The starting design was a helical minibinder of 72 residues that lay against its target, a histidine-containing phosphotransfer protein from Triticeae, mainly through its third helix. All structures and effects on binding described here were computed, with each outcome judged from a predicted interface rather than measured.

Target sequence: MSAAALRAQLNALVTSMFATGTVDEYFQYLQSMDEDGSTGPGLVAEVINLFIGNANGIINDIAGLLNEPVPDFDKVDDLVHRLKGCSCSVGAKKVNLSCMHFNQYIEARSKEGCLMALALLRNEFCDVCNKFQTMMQLEQQIAAYGPN

Starting design: MTKWERLISLMSKVDNEEARYFLSLAEEGASEEDEETFREIALYFIALLYRIAKKYGDEEAKRGAKEVRALL

Computed backbone of the complex, before any changes:
Amino acid sequence: MSAAALRAQLNALVTSMFATGTVDEYFQYLQSMDEDGSTGPGLVAEVINLFIGNANGIINDIAGLLNEPVPDFDKVDDLVHRLKGCSCSVGAKKVNLSCMHFNQYIEARSKEGCLMALALLRNEFCDVCNKFQTMMQLEQQIAAYGPN
Amino acid sequence: MTKWERLISLMSKVDNEEARYFLSLAEEGASEEDEETFREIALYFIALLYRIAKKYGDEEAKRGAKEVRALL
């Protein structure tokens, strides 16, 4: 596959992520980090990988808390706020919205509601994670062609 | 001045709820001096500063981001 074809695929993926609301304008601001700091390591990829790792860990911790007979909803609330912050940092709009929906069930102290919210959150996280990983793989393949 | 003290100083200049959250994490992390924690907090703060710089045309935030990057 040519570098031009790979770049077209990358552009289509990013355009789709904006069009479907997977990411918002904060993702655009994140992307600008590499425009000025292109002489250093890929900061955008570092922040995205940090988000993926942190979000996965936070989601697993929420799942563990909700598996207890009487969940500690205050700790769940803290973790959901952390995840909301991480999602905002990378512009993961649907993950951010899923965190906002979580809050109503935490306030209600509804274990069943929180479990439903967690399932939806996992789906949105897995979706954006796959898209980010595909995006970074395309960027790496394009970089391998070099300027020639 | 330690890299933790420099990071905390830069965070203190940002009047933003997200920055205050990162500041609290950095103050806890400084007592443990964990390098991985420092890098994680710094990267998120760099992302915040670039967001502020782009959204508001804030050149001071951009300079701050470069200063935090230099600590990595």
């Amino acid at each position: 596959m040519s570098a031009a074809a790979l770049r077209a695929q990358l552009n289509a993926l990013v355009t789709s992520m904006f069009a479907t609301g997977t990411v918002d304008e904060y993702f655009q601001y994140l992307q600008s980090m590499d425009e000025d700091g292109s002489t250093g390591p890929g900061l955008v990829a570092e922040v995205i990988n940090l988000f993926i790792g942190n979000a996965n860990g936070i989601i697993n911790d929420i799942a563990g808390l909700l598996n207890e007979p009487v969940p500690d909803f205050d700790k769940v609330d803290d973790l959901v706020h952390r995840l909301k912050g991480c999602s905002c940092s990378v512009g993961a709009k649907k993950v951010n919205l899923s965190c906002m929906h979580f809050n109503q069930y935490i306030e209600a102290r509804s274990k069943e509601g929180c479990l439903m919210a967690l399932a939806l959150l996992r789906n949105e996280f897995c979706d954006v994670c796959n898209k980010f990983q595909t995006m970074m793989q395309l960027e790496q393949q394009i970089a391998a062609y070099g300027p020639n | 001045m330690t890299k933790w003290e420099r990071l905390i100083s830069l965070m203190s200049k940002v009047d933003n709820e997200e920055a205050r959250y990162f500041l609290s994490l950095a103050e806890e992390g400084a007592s443990e001096e964990d390098e991985e924690t420092f890098r994680e907090i710094a990267l998120y703060f760099i992302a915040l500063l670039y967001r502020i710089a782009k959204k508001y045309g804030d050149e001071e935030a951009k300079r701050g981001a470069k200063e935090v990057r230099a600590l990595l």

Along binder helix 3, Arg39 formed a salt bridge with target Glu46, Glu40 rested on target Leu50, and Leu43 met target Val47 and Leu50. Binder Tyr44 lay against target Leu50, Cys86 and Ser89 and hydrogen-bonded to target Asn54. Further along, binder Tyr50 covered target Met33, while binder Arg51, Lys54 and Lys55 gathered around target Tyr29. From the flanking helices, binder Tyr21, Lys62 and Arg69 reached target Arg82, Asp36 and Leu43, respectively.

In round 1, under the binder replacement Tyr50Met, predicted affinity moved downward. Methionine still lay against target Met33, but binder Lys54 lost contact with target Ser32, and binder Lys62 lost its salt bridge to target Asp36. The flexible chain may have supported this edge of the interface less well than the ring.

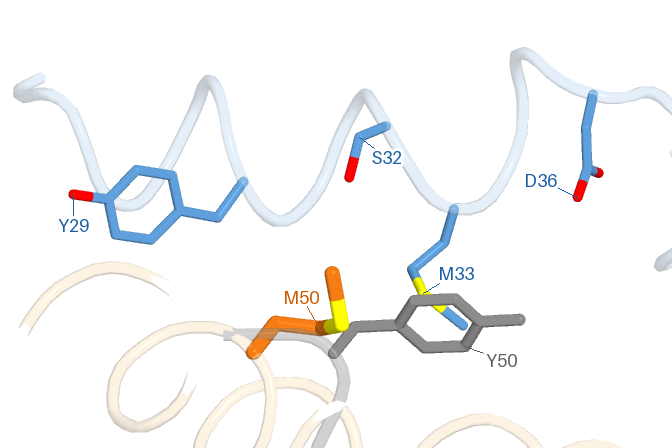
Tyr50Met near target Tyr29, Ser32, Met33 and Asp36, with the old side chain in gray, the new one in orange and target residues in blue. Each close-up shows one of several predicted models, with close polar atoms joined by dashes; only those that persist from model to model count as bonds in the text.

In round 2, Arg39Lys left the binder predicted to stick to the target about as tightly as before. Lysine preserved the salt bridge from helix 3 to target Glu46, suggesting that either positive side chain could serve. The starting design remained the running best.

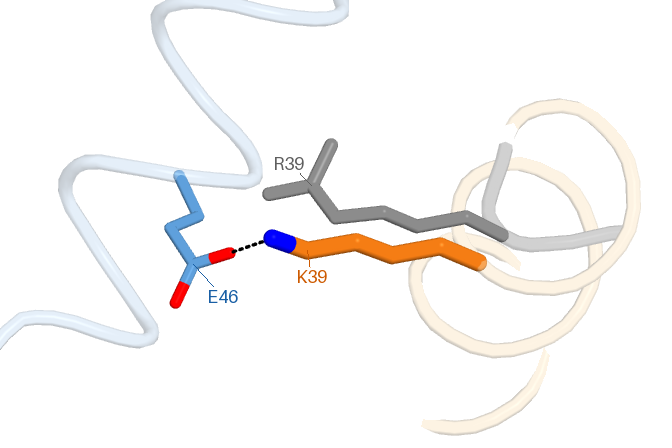
Arg39Lys beside target Glu46.

Round 3 tested Phe22Val and indicated that binding would probably be compromised. The phenylalanine, on helix 2, had only grazed target Ser89, and valine made no persistent contact with the target. So small a difference in contacts did not explain the decline, and the replacement was dropped.

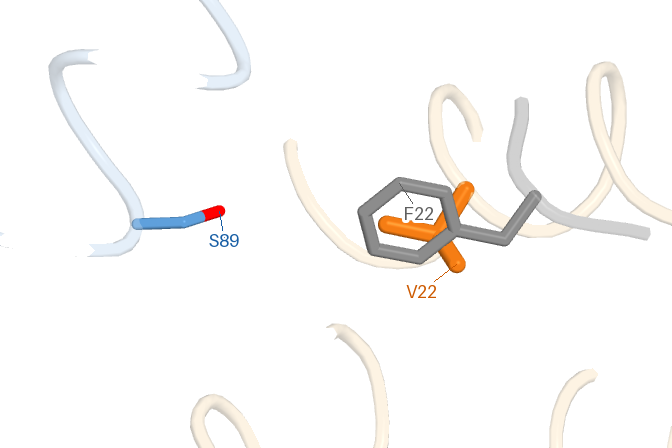
Phe22Val with target Ser89.

Between the running best and the Phe22Asn variant of round 4, neither was predicted to be the better binder. Asparagine also gave up the faint contact with target Ser89, while binder Leu43 gained contact with target Glu46 and binder Ile46 with target Met33. An aromatic ring thus appeared dispensable at position 22, although phenylalanine stayed.

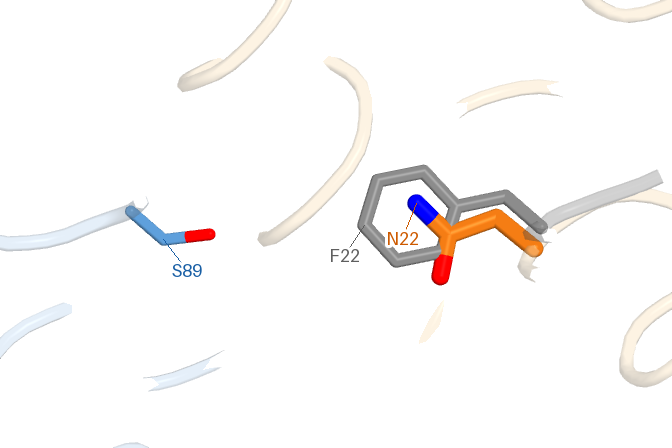
Phe22Asn with target Ser89.

In round 5, the binder with Lys55Met was predicted to outbind the running best. Both side chains leaned from helix 3 onto target Tyr29. Methionine has a similar reach to lysine without the charge, so it plausibly made a better partner for the aromatic ring and was less costly to shield from water. Met55 was carried forward.

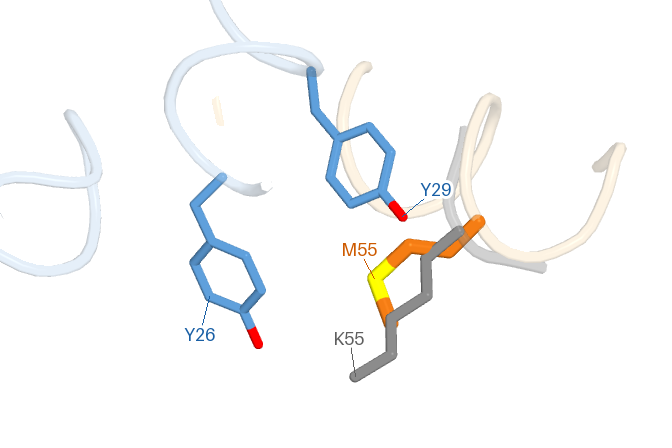
Lys55Met near target Tyr26 and Tyr29.

Introducing Tyr21Glu in round 6 raised predicted binding. In the running best, this helix 2 tyrosine only brushed target Arg82, whereas glutamate settled against target His81 and hydrogen-bonded to it. A carboxylate is a good acceptor for a histidine ring NH, which may have accounted for the gain. Glu21 joined Met55 in the running best.

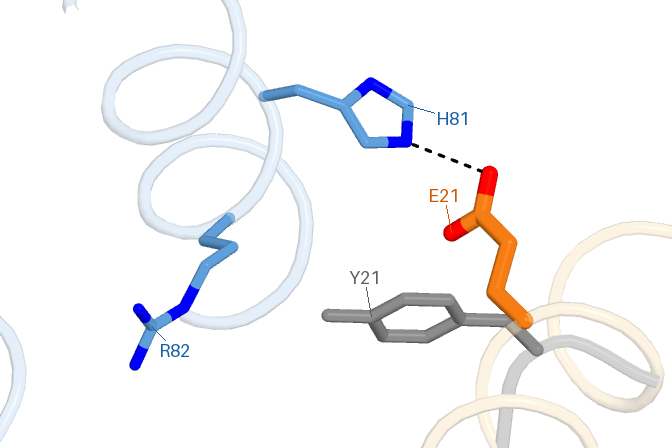
Tyr21Glu near target His81 and Arg82.

Under Tyr50Leu, in round 7, computed affinity fell sharply. Binder Tyr50 at this stage contacted target Met33 and Thr39 and hydrogen-bonded to target Asp36. Leucine could supply neither the ring nor the hydroxyl, but the variant could not be placed reliably on the target, so the cause remained uncertain. Tyrosine was retained.

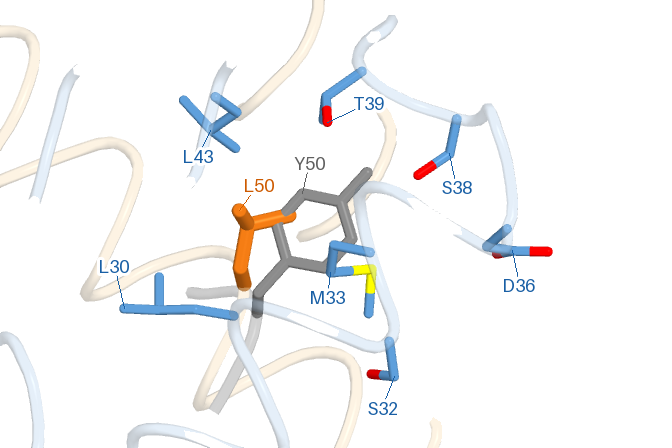
Tyr50Leu among target residues including Met33, Asp36 and Thr39.

In round 8, Ala47Val left the modelled grip on the target much as it had been. The helix 3 alanine had been just within reach of target Leu30, Met33, Val47 and Ser89, and valine made fuller contact with the hydrophobic members of that group. Meanwhile, binder Glu21 lost its hydrogen bond to target His81. The changes may have offset each other, and Ala47 stayed.

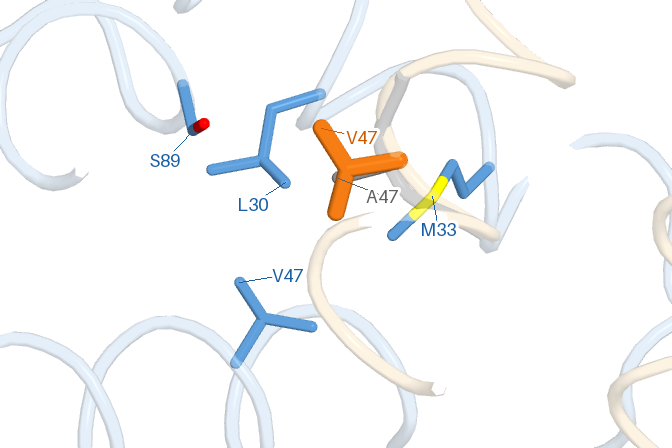
Ala47Val facing target Leu30, Met33, Val47 and Ser89.

Round 9 tested Thr2Ser and indicated that binding would probably be unaffected. Position 2 lay in a loop at the binder's amino terminus, where neither small hydroxyl-bearing residue engaged the target. The replacement was not kept.

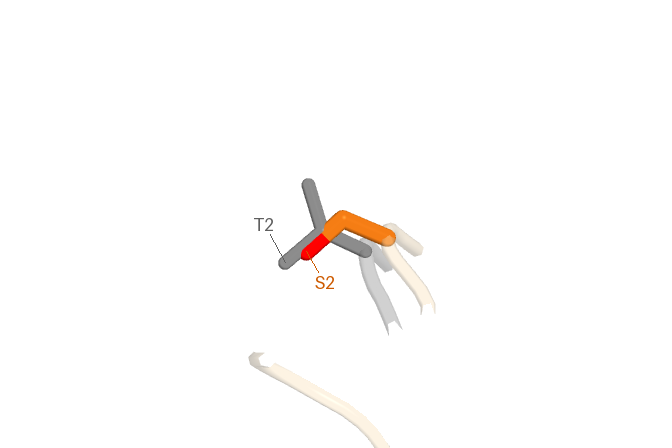
Thr2Ser, with no target residue near enough to be drawn.

Of the running best and the Lys54Gly + Lys66Arg variant in round 10, the better predicted binder was the variant. On helix 3, Lys54 had lain against target Tyr29 and Ser32, whereas glycine scarcely reached Tyr29. On helix 4, position 66 exchanged a contact with target Ser38 for a salt bridge to Asp36 in a target loop. Either the new charge pair or the removal of bulk could have helped, and neither replacement was tested alone. Both were carried forward.

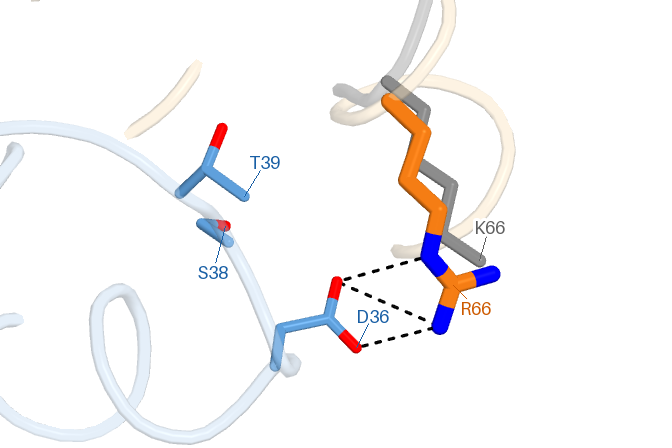
Lys66Arg near target Asp36, Ser38 and Thr39.

In round 11, the binder with Thr2Ser, now on the updated background, was predicted to match the running best. As before, neither threonine nor serine held a lasting contact with the target, and Thr2 remained.

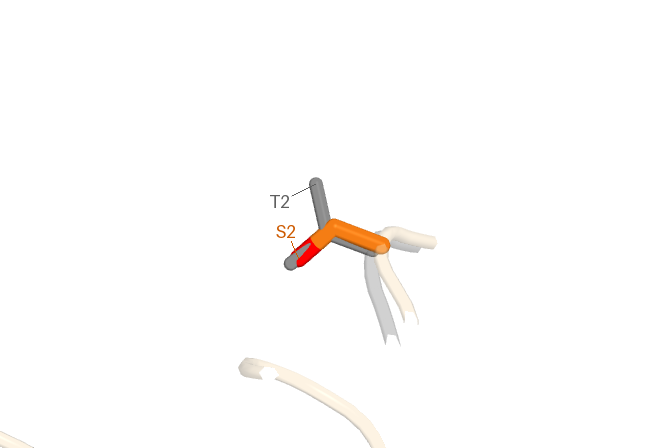
Thr2Ser, with no target residue within drawing distance.

Introducing Met11Ala in round 12 left predicted binding essentially intact. Neither residue at this helix 1 position engaged the target. Binder Tyr50 picked up a contact with target Ser32 without evident benefit, and the running best was unchanged.

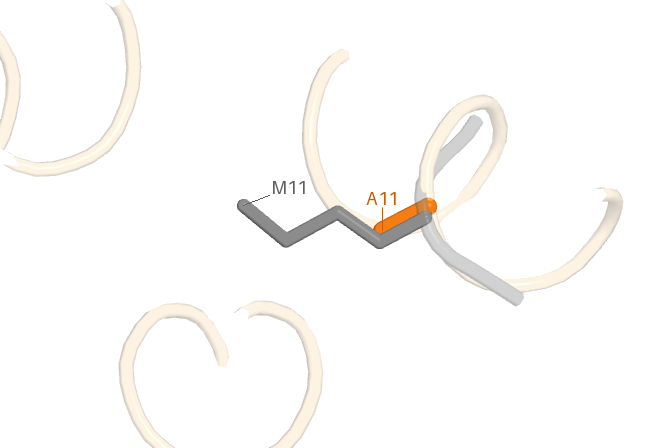
Met11Ala, with no target residue close enough to appear.

Under Phe22Tyr + Tyr50Val, in round 13, predicted affinity hardly moved. Position 22 still only skimmed target Ser89. Valine at position 50 gave up the hydrogen bond to target Asp36 and nestled against target Tyr29, Leu30 and Met33. Contacts shifted along helix 3: binder Leu43 traded target Val47 for Glu46, binder Ile46 reached target Leu43, and binder Ala47 met target Ser89. Binder Arg51 lost its contact with target Tyr29 and a hydrogen bond that it had by then formed to the backbone of target Cys88. The new packing may have compensated for these losses, but the pair was not adopted.

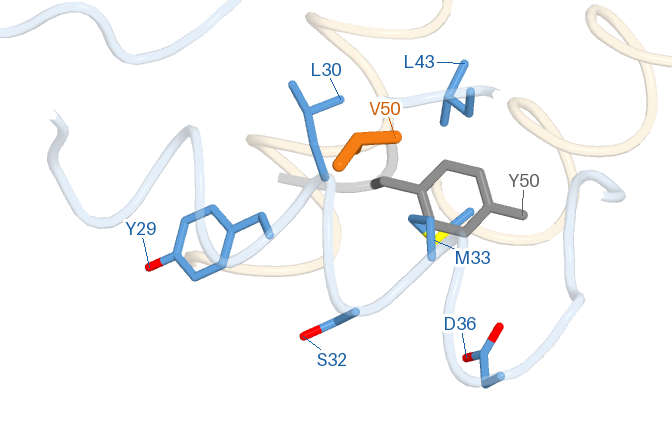
Tyr50Val among target residues including Tyr29, Leu30, Met33 and Asp36.

In round 14, Leu43Pro + Tyr44Trp was predicted to make the binder stick less tightly. Proline kept target Leu50 but exchanged target Val47 for Glu46. Tryptophan added target Val47, Phe51 and Val90 to the surface that tyrosine had covered, while forfeiting the hydrogen bond to target Asn54. Binder Glu18, Ile46 and Ala47 gained contacts, but binder Glu40 left target Leu50 and binder Arg51 lost its bond to target Cys88. Proline, which lacks a backbone NH, may have strained helix 3, although its effect could not be separated from that of tryptophan. Both were discarded.

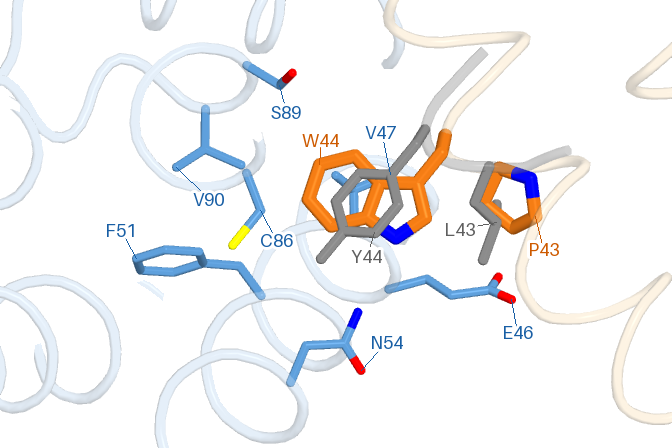
Leu43Pro + Tyr44Trp with target residues including Glu46, Val47, Phe51 and Asn54.

Round 15 tested Gly54Tyr and indicated that binding would probably be weakened. Where glycine had hardly met target Tyr29, tyrosine pressed against both Tyr29 and Ser32, as the original lysine had, and the bond from binder Arg51 to target Cys88 disappeared. A large side chain here may have kept the helix from seating well. Gly54 was retained.

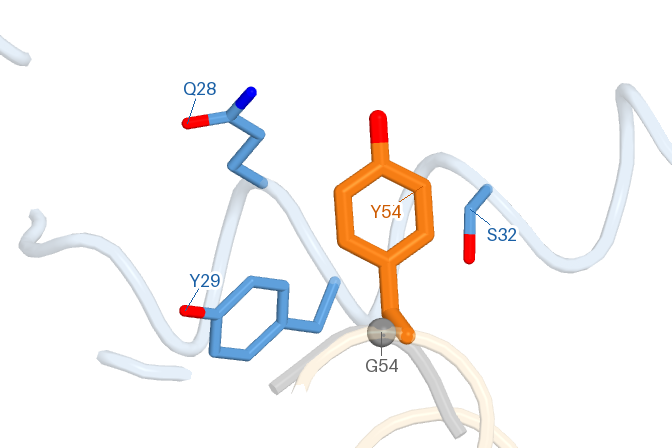
Gly54Tyr near target Gln28, Tyr29 and Ser32.

Between the running best and the Ala47Met variant of round 16, the prediction favored the running best. Methionine turned alanine's glancing contacts with target Leu30, Met33 and Ser89 into firm ones, and binder Leu43, Tyr50 and Met55 also gained contacts. However, binder Tyr44 came away from target Cys86 and Ser89, and binder Arg51 from target Cys88. As valine had been tolerated earlier, the longer methionine probably exceeded the available space.

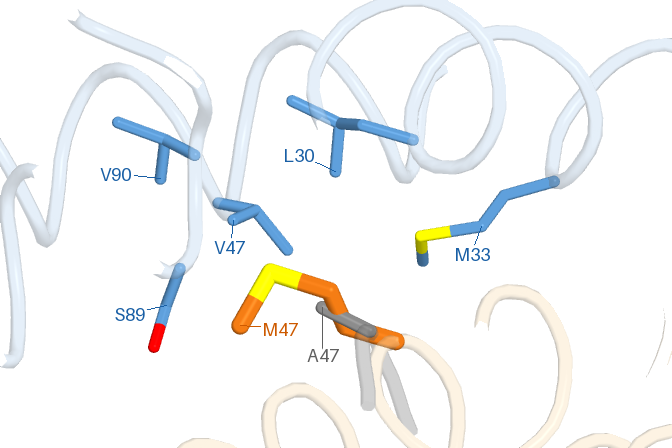
Ala47Met facing target Leu30, Met33, Val47, Ser89 and Val90.

In round 17, the binder with Glu40Tyr was predicted to underperform the running best. Both residues rested on target Leu50 from helix 3, so the contacts did not explain the difference. Although an aromatic ring might seem a natural partner for leucine, glutamate remained in place.

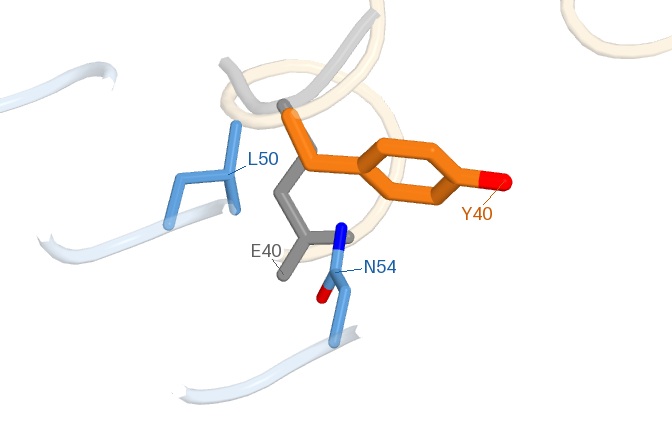
Glu40Tyr near target Leu50 and Asn54.

Introducing Glu21Asp + Tyr44Leu in round 18 lowered predicted binding. Binder Glu21 no longer held a stable target contact in the running best, and aspartate made none either. Leucine at position 44 kept only target Leu50, losing target Cys86, Ser89 and the hydrogen bond to Asn54. Binder Leu43 also parted from target Val47, and binder Arg51 from target Cys88. The contacts pointed toward the missing tyrosine, although the pairing left that unproven. Neither replacement was kept.

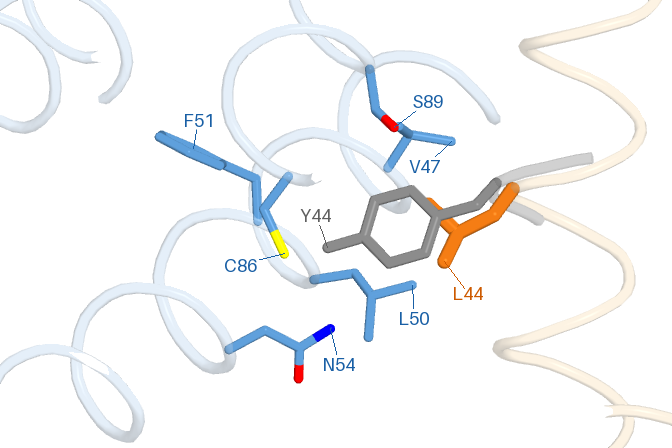
Tyr44Leu among target residues including Leu50, Asn54, Cys86 and Ser89.

In round 19, Phe22Ser left the binder expected to hold the target about as tightly as before. The marginal contact with target Ser89 vanished, and binder Tyr50 gained one with target Ser32. Like asparagine, serine suggested that a small polar residue was acceptable at this helix 2 position, but it was not carried forward.

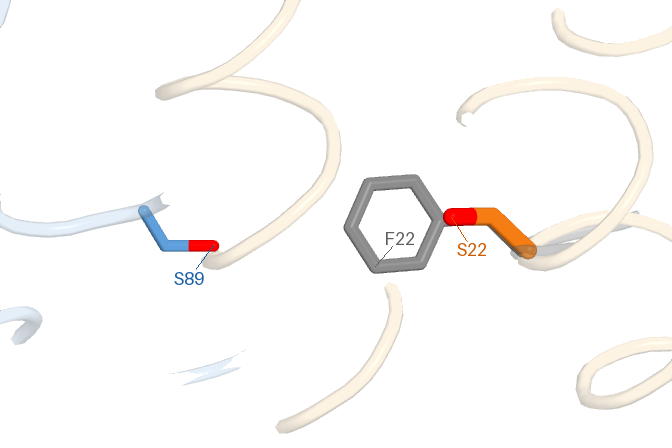
Phe22Ser with target Ser89.

The best design overall was the one reached in round 10, carrying Tyr21Glu + Lys54Gly + Lys55Met + Lys66Arg. It was predicted to bind far better than the starting design, and its interface was modelled with confidence.

Final design: MTKWERLISLMSKVDNEEAREFLSLAEEGASEEDEETFREIALYFIALLYRIAGMYGDEEAKRGAREVRALL

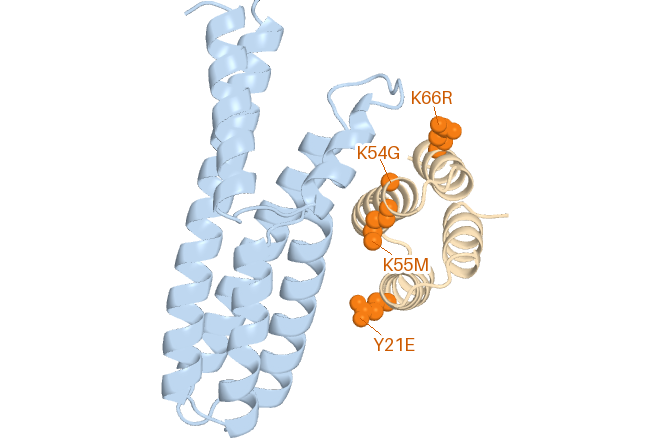
The whole final complex, with the target in pale blue, the binder in pale orange and the side chains that differ from the start as orange spheres.

Taken together, the predictions favored a binder helix laid across the hydrophobic surface of target Tyr29, Met33, Val47 and Leu50, with polar contacts around it. Binder Leu43 and Tyr44 covered the region around target Leu50, the tyrosine also bonding to target Asn54. Binder Tyr50 similarly combined packing on target Met33 with a hydrogen bond to target Asp36. Around target Tyr29, the favored binder arrangement was uncharged Met55, compact Gly54, and Arg51 reaching target Tyr26 and the Cys88 backbone. Positive binder residues met the target's acidic groups: arginine or lysine at 39 for Glu46, and arginine at 66 for Asp36, although Arg66 was assessed only on arrival with Gly54. Glutamate was preferred to tyrosine at binder positions 40 and 21, even though the contact of Glu21 with target His81 did not persist.

The predictions disfavored methionine and especially leucine at binder position 50, where valine was tolerated in company with Phe22Tyr. They also went against valine at the otherwise permissive position 22, and against both pairs that replaced Tyr44, one of which put proline into the binding helix. Additional contact was no guarantee of a predicted gain: this target was better suited by alanine or valine than by methionine at binder position 47, and by glycine than by tyrosine at position 54.